Client: A phenylalanine stands out on one helix of my target, a NUDIX hydrolase from Rhodospirillales, and I have a minibinder to refine.

The target sequence is: MLRPRPVEQSCVVPYRMTETGMEFALITSRNTGRWIVPKGTVEPNMTPAASAAKEALEEAGLLGETGTEPLGEYFYSKFGRVYRVEIYPLLVTRELDDWDEKRFRKREWVGAADALFRITETLVQDAIRLLAETDGHIASPPR

The starting binder is: ETDREFAERAVRLMDEALRLGLARTPASREFFRRFRRQFREALRSGVTGRRGRRIRRIYSAQLRVLEREVRRAEAAQ

The two are predicted to dock like this:
């Protein structure tokens, strides 16, 4: 028999270019305070990229240009369910001072080395490295 | 590597990361200092048994990443 389908999730790696290099926006999880990227379940009527952009707005107060191609994907299990997470780049163009989940989450901009230290999901780390190594060009849509 | 040696290495790597400027913002520096303080406190209170194994399990991979970034930063000086 076929196995149950995974719960579909998506996340973004929010980044920006600064004079001193690329920076990544990280947030804390609500439950454990771990440093993570914005992530949520893919809404039935949304693309994974659009759904992840919505999570970035709600969880992190970040708006920008979400790539249409994932940088990667990973799977995890929790409470007997399997989750599939697609990873998308988000080039941040606006950072809100007030957002839906501000009182529950911290948001920090950090360089690549710090982001790689805090993020524990290896496929998210790979996406961070890829963005940093290509100065975001892997994520840039055609003009 | 013992649990004590692990915690000592974590403190050294945090010191090196701070010295090398890997924590570029005040908030990031405070995060690294707070993390270092946690390991220093663990060393004082004893990093043994179930608690010591849990700390090592949780943070082993992160410290390998940090060590690589520290080495990369040293090579670029």
């Amino acid at each position: 028999m076929l196995r149950p389908r995974p719960v579909e999730q998506s996340c973004v790696v929010p980044y920006r270019m600064t004079e001193t290099g690329m920076e990544f926006a990280l947030i804390t999880s609500r439950n454990t305070g771990r440093w993570i990227v914005p992530k949520g379940t893919v809404e039935p009527n949304m693309t994974p990229a659009a759904s992840a952009a919505k999570e970035a707005l709600e969880e992190a107060g970040l708006l920008g240009e979400t790539g249409t191609e994932p940088l990667g994907e990973y799977f995890y299990s929790k409470f007997g369910r399997v989750y599939r997470v697609e990873i998308y780049p988000l080039l941040v163009t606006r950072e809100l001072d007030d957002w839906d989940e501000k009182r529950f989450r911290k948001r920090e901009w950090v360089g690549a080395a710090d982001a790689l230290f805090r993020i524990t999901e290896t496929l998210v780390q790979d996406a961070i490295r890829l963005l940093a190594e290509t100065d975001g060009h892997i994520a840039s849509p055609p003009r | 590597e013992t649990d004590r040696e692990f915690a000592e290495r974590a403190v050294r790597l945090m010191d090196e990361a701070l010295r090398l400027g890997l924590a570029r913002t005040p908030a990031s520096r405070e995060f690294f200092r707070r993390f270092r303080r946690q390991f220093r406190e663990a060393l004082r209170s004893g990093v043994t048994g179930r608690r010591g194994r849990r700390i090592r399990r949780i943070y082993s991979a992160q410290l390998r990443v940090l060590e690589r970034e520290v080495r990369r930063a040293e090579a670029a000086q």

Consultant: None of these binders has been made or assayed, so every structure and binding effect is a prediction. Each mutant is compared with the parent sequence, meaning the best binder up to that point.

Client: Take Leu22 to Ile in a binder loop, with Ala27 to Ser in helix 2. The starting design has no reliable placement, so neither has contacts to describe. Is this mutant at least as good?

Consultant: Yes, it is predicted to be far better, and becomes the parent sequence. Ser27 hydrogen-bonds to the target's Glu108 and Arg118, while Ile22 makes no lasting contact. A hydroxyl can both donate and accept hydrogen bonds, which may suit that acid and base, though neither mutation is seen alone.

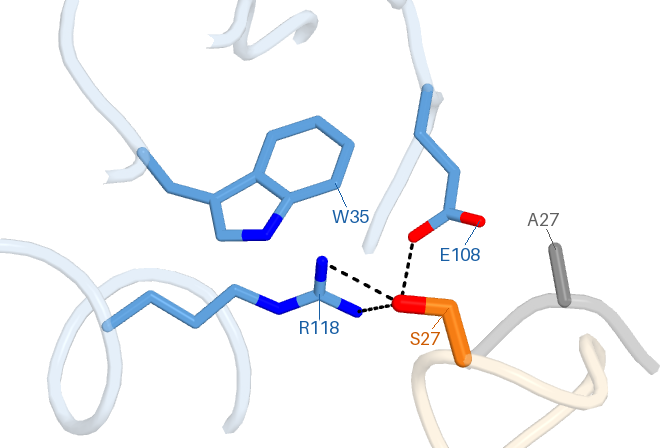
Ala27 to Ser, with the old side chain gray, the new one orange, and target Trp35, Glu108 and Arg118 blue. Throughout, dashed lines are the polar contacts of just the one model drawn; the discussion ignores those that don't recur across predictions.

Client: The binder's loop residue Arg24 hydrogen-bonds to target Thr20 and forms a salt bridge with Glu23, and Arg72 in helix 3 grazes target Gly21. What do Arg24 to Ala, Ser27 to Ala and Arg72 to Tyr do to affinity?

Consultant: They lower predicted affinity sharply, leaving no dependable binding mode. Alanine can supply neither the arginine's charge nor the serine's hydroxyl, which is the likely trouble.

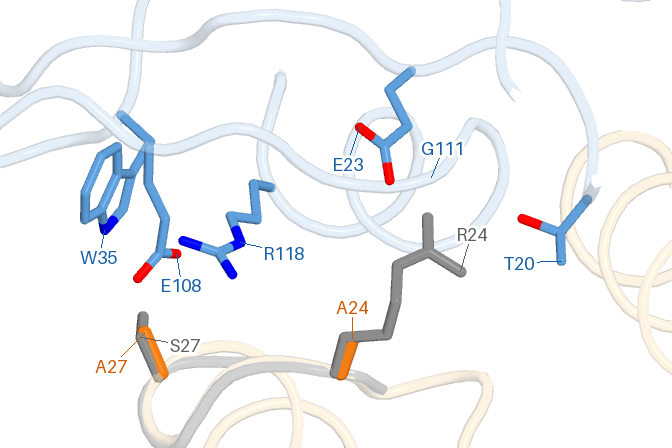
Ser27 to Ala and Arg24 to Ala, overlaid on the parent's pose, with target Thr20, Glu23, Glu108 and Arg118.

Client: Should Arg24 to Ala with Ser27 to Arg, replacing those same polar contacts, bind worse than the parent sequence?

Consultant: Yes, it is expected to bind far worse, and its placement is uncertain. Net charge is preserved, which suggests that the location and size of these polar groups matter more.

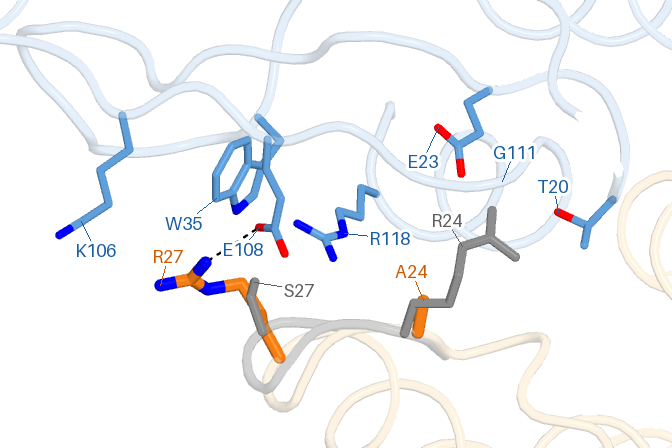
Ser27 to Arg and Arg24 to Ala, with target Thr20, Glu23, Glu108 and Arg118.

Client: Leu66, in helix 3, rests against target Ala113. Does Leu66 to Gln, together with Ser27 to Met at the hydrogen-bonding serine, cost us anything?

Consultant: Yes, much of the predicted binding is lost, along with any clear pose. The pair removes a hydroxyl from a polar site and puts an amide at a nonpolar one, and either could hurt.

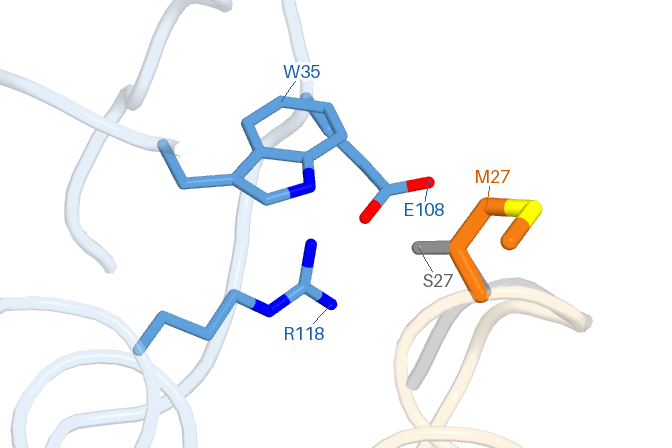
Ser27 to Met, overlaid on the parent's pose, with target Trp35, Glu108 and Arg118.

Client: Phe31, in helix 2, lies against target Trp35 and Arg118. Weaker or stronger with Phe31 to Tyr?

Consultant: Neither: predicted binding is about the same, and the parent sequence stays. Tyr31 still leans on Arg118 and now hydrogen-bonds to Trp35 instead of packing against it, apparently an even trade.

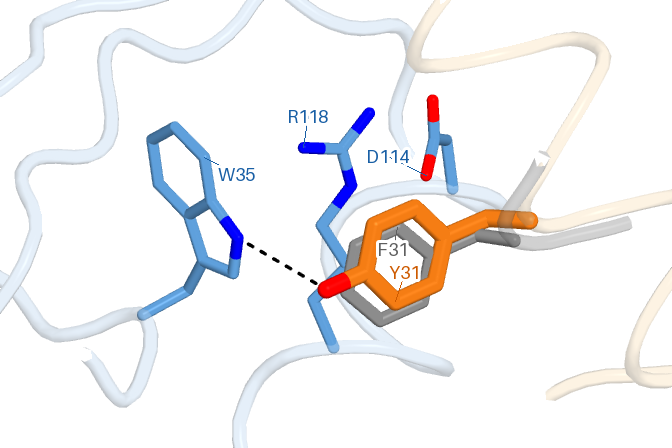
Phe31 to Tyr, with target Trp35, Asp114 and Arg118.

Client: Met14 in helix 1 touches target Phe117. In helix 3, Arg68 pairs with target Glu133, and Glu69 hydrogen-bonds to the backbone of target Ala112 and Ala113. Are Met14 to Ile, Arg68 to Lys and Glu69 to Pro bad news?

Consultant: Yes, very bad news for predicted binding, with no trustworthy complex. Proline cannot make the glutamate's bonds and tends to disrupt helices, so it is a suspect, but the other mutations may contribute.

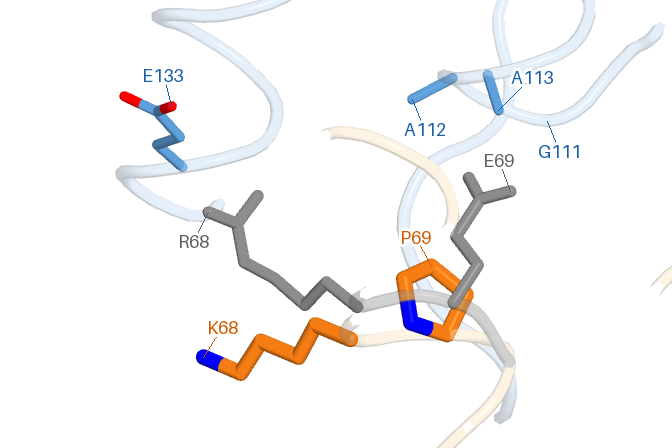
Glu69 to Pro and Arg68 to Lys, overlaid on the parent's pose, with target Ala112, Ala113 and Glu133.

Client: Also in helix 3, Ala61 just reaches target Arg129, and Gln62 sits against target Leu116 and Phe117. Does a mutant with Ala61 to Gln, Gln62 to Val and Glu69 to Asp at least match the parent sequence?

Consultant: No, it is predicted to fall far short. Gln61 hydrogen-bonds to Arg129, Val62 keeps the packing, and binder Arg68 and Arg72 gain links to target Ala132 and Asp135, respectively. But Asp69 only brushes target Ala112 and Ala113, and binder Ser27 loses its bond to target Glu108. Aspartate may be too short to reach that backbone, though the three effects cannot be separated. New contacts do not guarantee a better design.

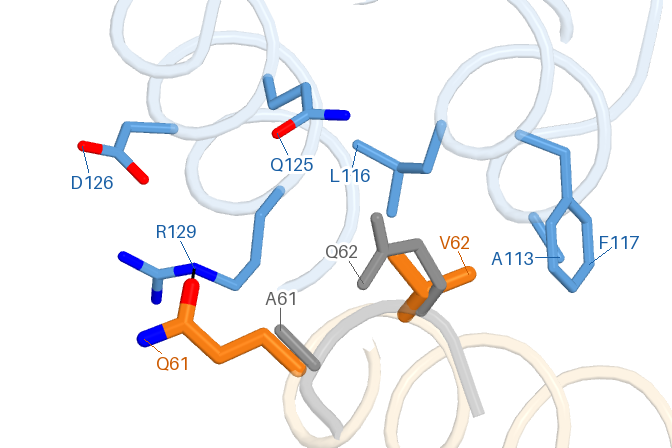
Gln62 to Val and Ala61 to Gln, with target Leu116, Phe117 and Arg129.

Client: Tell me what Arg24 to Phe alone does to affinity, given the arginine's contacts with target Thr20 and Glu23.

Consultant: It greatly lowers the computed affinity, and no convincing pose remains. A phenyl ring offers neither charge nor a hydrogen-bond donor, which this polar patch seems to need.

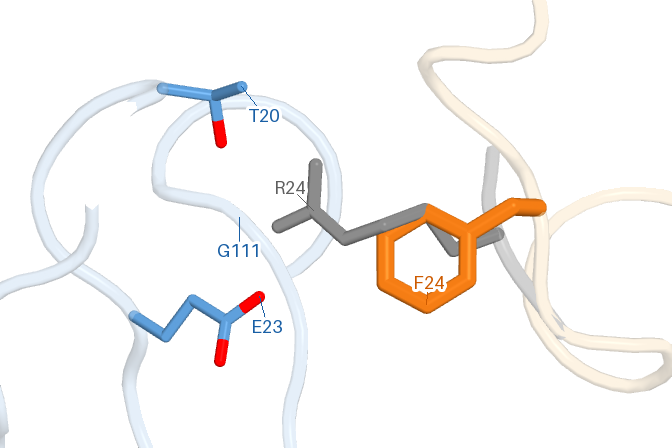
Arg24 to Phe, overlaid on the parent's pose, with target Thr20, Glu23 and Gly111.

Client: Phe32 in helix 2 meets target Asp114, while Ala61 and Leu63 in helix 3 skim target Arg129 and Phe117, respectively. Should Phe32 to Met, Ala61 to Gly and Leu63 to Met bind worse?

Consultant: Yes, far worse in the prediction, without a settled position on the target. Losing the ring may loosen the packing, and glycine may destabilize helix 3, but no single cause is established.

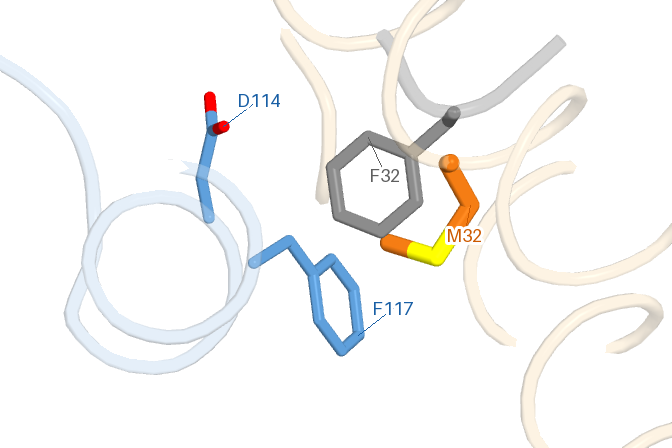
Phe32 to Met, with target Asp114 and Phe117.

Client: Do Arg24 to Trp, Phe31 to Tyr and Arg72 to Gln cost us anything? The old residues meet target Thr20 and Glu23, Trp35 and Arg118, and, faintly, Gly21.

Consultant: Yes, the predicted loss is large, and the interface becomes uncertain. Since Tyr31 alone is tolerated and Phe24 alone is not, another aromatic at position 24 is the likeliest cause.

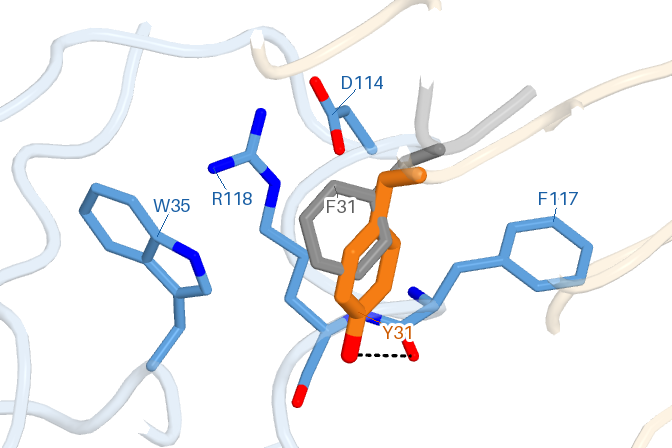
Phe31 to Tyr, with target Trp35, Asp114, Phe117 and Arg118.

Client: Weaker or stronger with only Leu66 to Gln, at the contact with target Ala113?

Consultant: Much weaker, as modelled, with no reliable docking. This mutation is therefore damaging even without Met27, probably because a polar amide is a poor partner for alanine's methyl group.

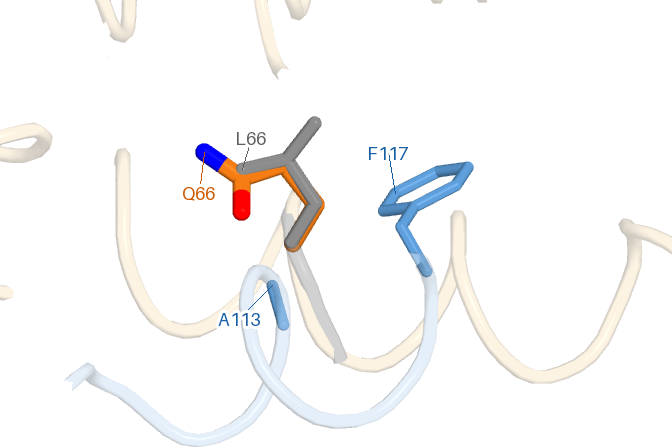
Leu66 to Gln, overlaid on the parent's pose, with target Ala113 and Phe117.

Client: Is Leu66 to Phe, at that same contact, bad news?

Consultant: Yes, predicted binding drops steeply, and again no clear pose emerges. Hydrophobicity alone seems insufficient. Taken with the glutamine result, this suggests a need for leucine's size and shape as well as its nonpolar surface.

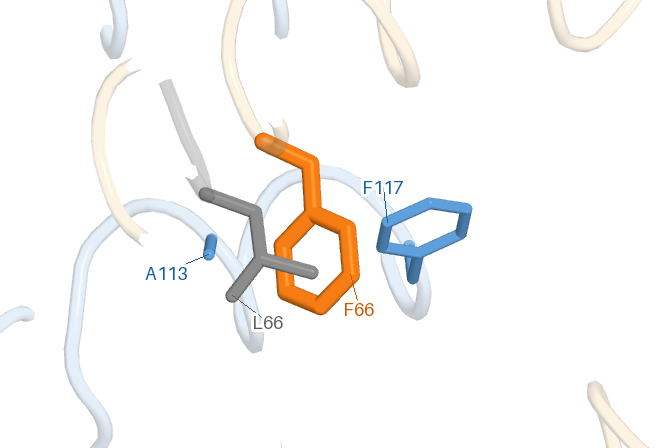
Leu66 to Phe, with target Ala113 and Phe117.

Client: Glu69 holds the backbone of target Ala112 and Ala113, and Arg72 lightly meets target Gly21. Does Glu69 to Arg with Arg72 to Asn clear the bar set by the parent sequence?

Consultant: No, it is expected to fall well short, with no defined interface. Those alanines begin a target helix, where exposed backbone NH groups generally welcome a carboxylate. Arginine probably suits that spot poorly, although Asn72 may share the blame.

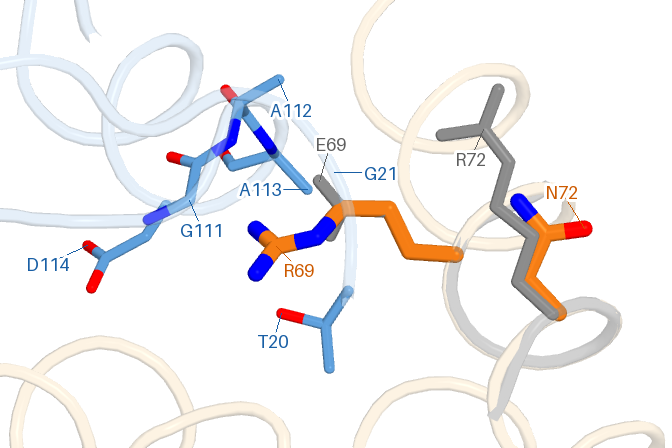
Glu69 to Arg and Arg72 to Asn, overlaid on the parent's pose, with target Gly21, Ala112 and Ala113.

Client: The binder's loop residue Thr25 hydrogen-bonds to target Glu108, and Gln62 and Leu66 together cover target Ala113, Leu116 and Phe117. What do Thr25 to Ala, Gln62 to Tyr and Leu66 to Pro do to affinity?

Consultant: They lower it greatly in the prediction, and the binder cannot be placed with confidence. Proline probably distorts helix 3 at an already sensitive position, and the missing hydroxyl and bulky tyrosine could add to that.

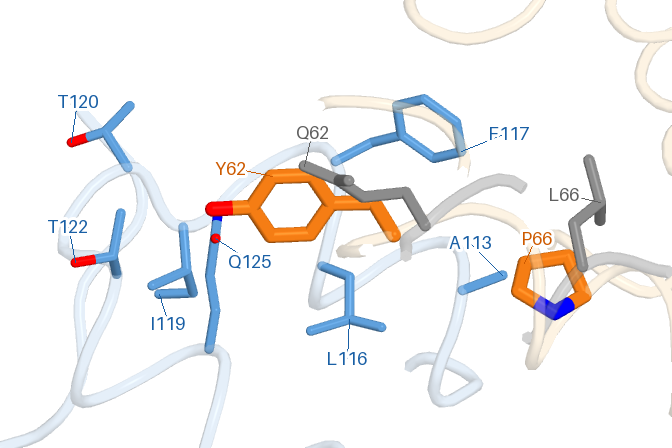
Gln62 to Tyr and Leu66 to Pro, overlaid on the parent's pose, with target Ala113, Leu116 and Phe117.

Client: Should Phe31 to Asn, replacing the ring that lies against target Trp35 and Arg118, bind worse?

Consultant: No, it is predicted to bind far better, and becomes the parent sequence. Asn31 hydrogen-bonds to target Asp114, while binder Thr25 gives up its bond to target Glu108. A small amide may fit these charged surroundings better than the ring of either phenylalanine or tyrosine.

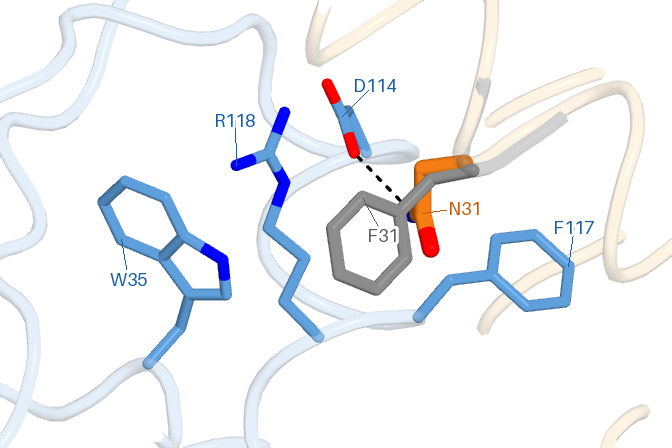
Phe31 to Asn, with target Trp35, Asp114, Phe117 and Arg118.

Client: In this parent sequence, Arg24 forms a salt bridge with target Glu23, Leu63 grazes target Phe117, and Val65 in helix 3 nestles against target Ala112, Ala113 and Leu116. Weaker or stronger with Arg24 to Lys, Leu63 to Ile and Val65 to Ile?

Consultant: Stronger, by prediction, and all three carry forward. Lys24 keeps the salt bridge and hydrogen-bonds to target Thr20, Ile63 remains marginal, and Ile65 extends its packing to target Arg129 and Glu133. Binder Gln62 gains a hydrogen bond to the backbone of target Leu116, and binder Arg64 and Arg72 form salt bridges with target Glu133 and Asp135, respectively. The larger Ile65 may seat helix 3 better, but the gain belongs to the set.

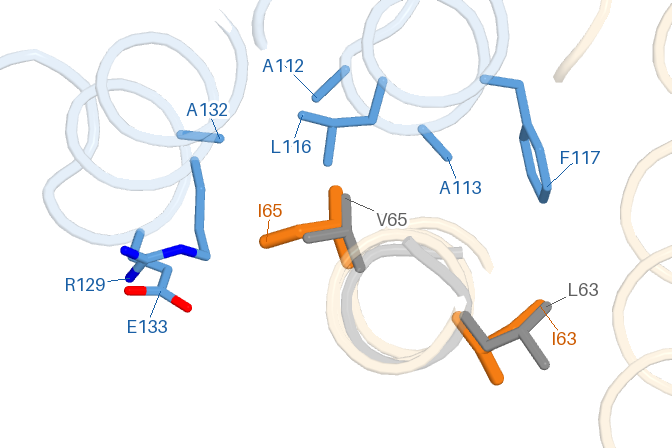
Val65 to Ile and Leu63 to Ile, with target Ala112, Ala113, Leu116, Phe117, Arg129 and Glu133.

Client: Now Phe32 contacts target Asp114 and Phe117, Glu69 bonds to the backbone of target Ala112 and Ala113, and Arg72 pairs with target Asp135. Are Phe32 to Tyr, Glu69 to Asn and Arg72 to Ile bad news?

Consultant: Yes, computed binding is far worse, with no credible pose, so the parent sequence stays. Removing two charged contacts is a plausible reason, and the tyrosine's part is unknown.

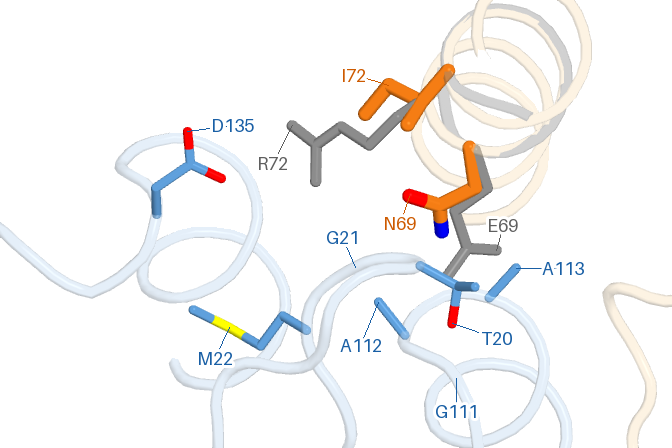
Glu69 to Asn and Arg72 to Ile, overlaid on the parent's pose, with target Ala112, Ala113 and Asp135.

Client: Which design comes out best overall?

Consultant: The one with Leu22 to Ile, Arg24 to Lys, Ala27 to Ser, Phe31 to Asn, Leu63 to Ile and Val65 to Ile. It is predicted to bind far better than the start, with a confidently modelled interface.

Its sequence is: ETDREFAERAVRLMDEALRLGIAKTPSSRENFRRFRRQFREALRSGVTGRRGRRIRRIYSAQIRILEREVRRAEAAQ

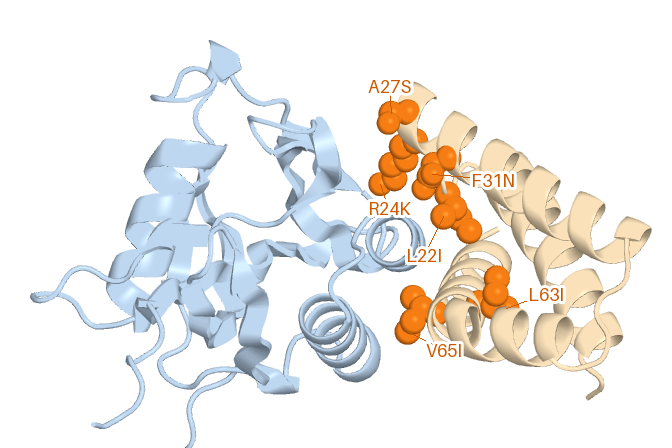
The whole final complex, with the target pale blue, the binder pale orange, and side chains that differ from the start as orange spheres.

Client: So what does this target want from a binder?

Consultant: The predictions favor a nonpolar center with well-placed polar groups around it. Binder Met14, Phe32, Phe35, Tyr59 and Gln62 surround target Phe117, while Ile65 and Leu66 supply aliphatic packing around target Ala113.

Around that center, they favor a positive side chain at binder position 24 for target Glu23, a small hydroxyl at 27 for target Glu108 and Arg118, a small amide at 31 for target Asp114, and glutamate at 69 for the backbone of target Ala112 and Ala113. Binder Ser28 also bonds to target Asp114 and Arg118, and arginines at 64, 68 and 72 meet the target's acidic Glu133 and Asp135.

They argue against aromatics at binder position 24, glutamine or phenylalanine at 66, proline in helix 3, and replacing Ser27 or Glu69. The evidence is firmest at 24, 31 and 66, where single mutations isolate an effect. The rest is inferred from combined mutations and modelled contacts.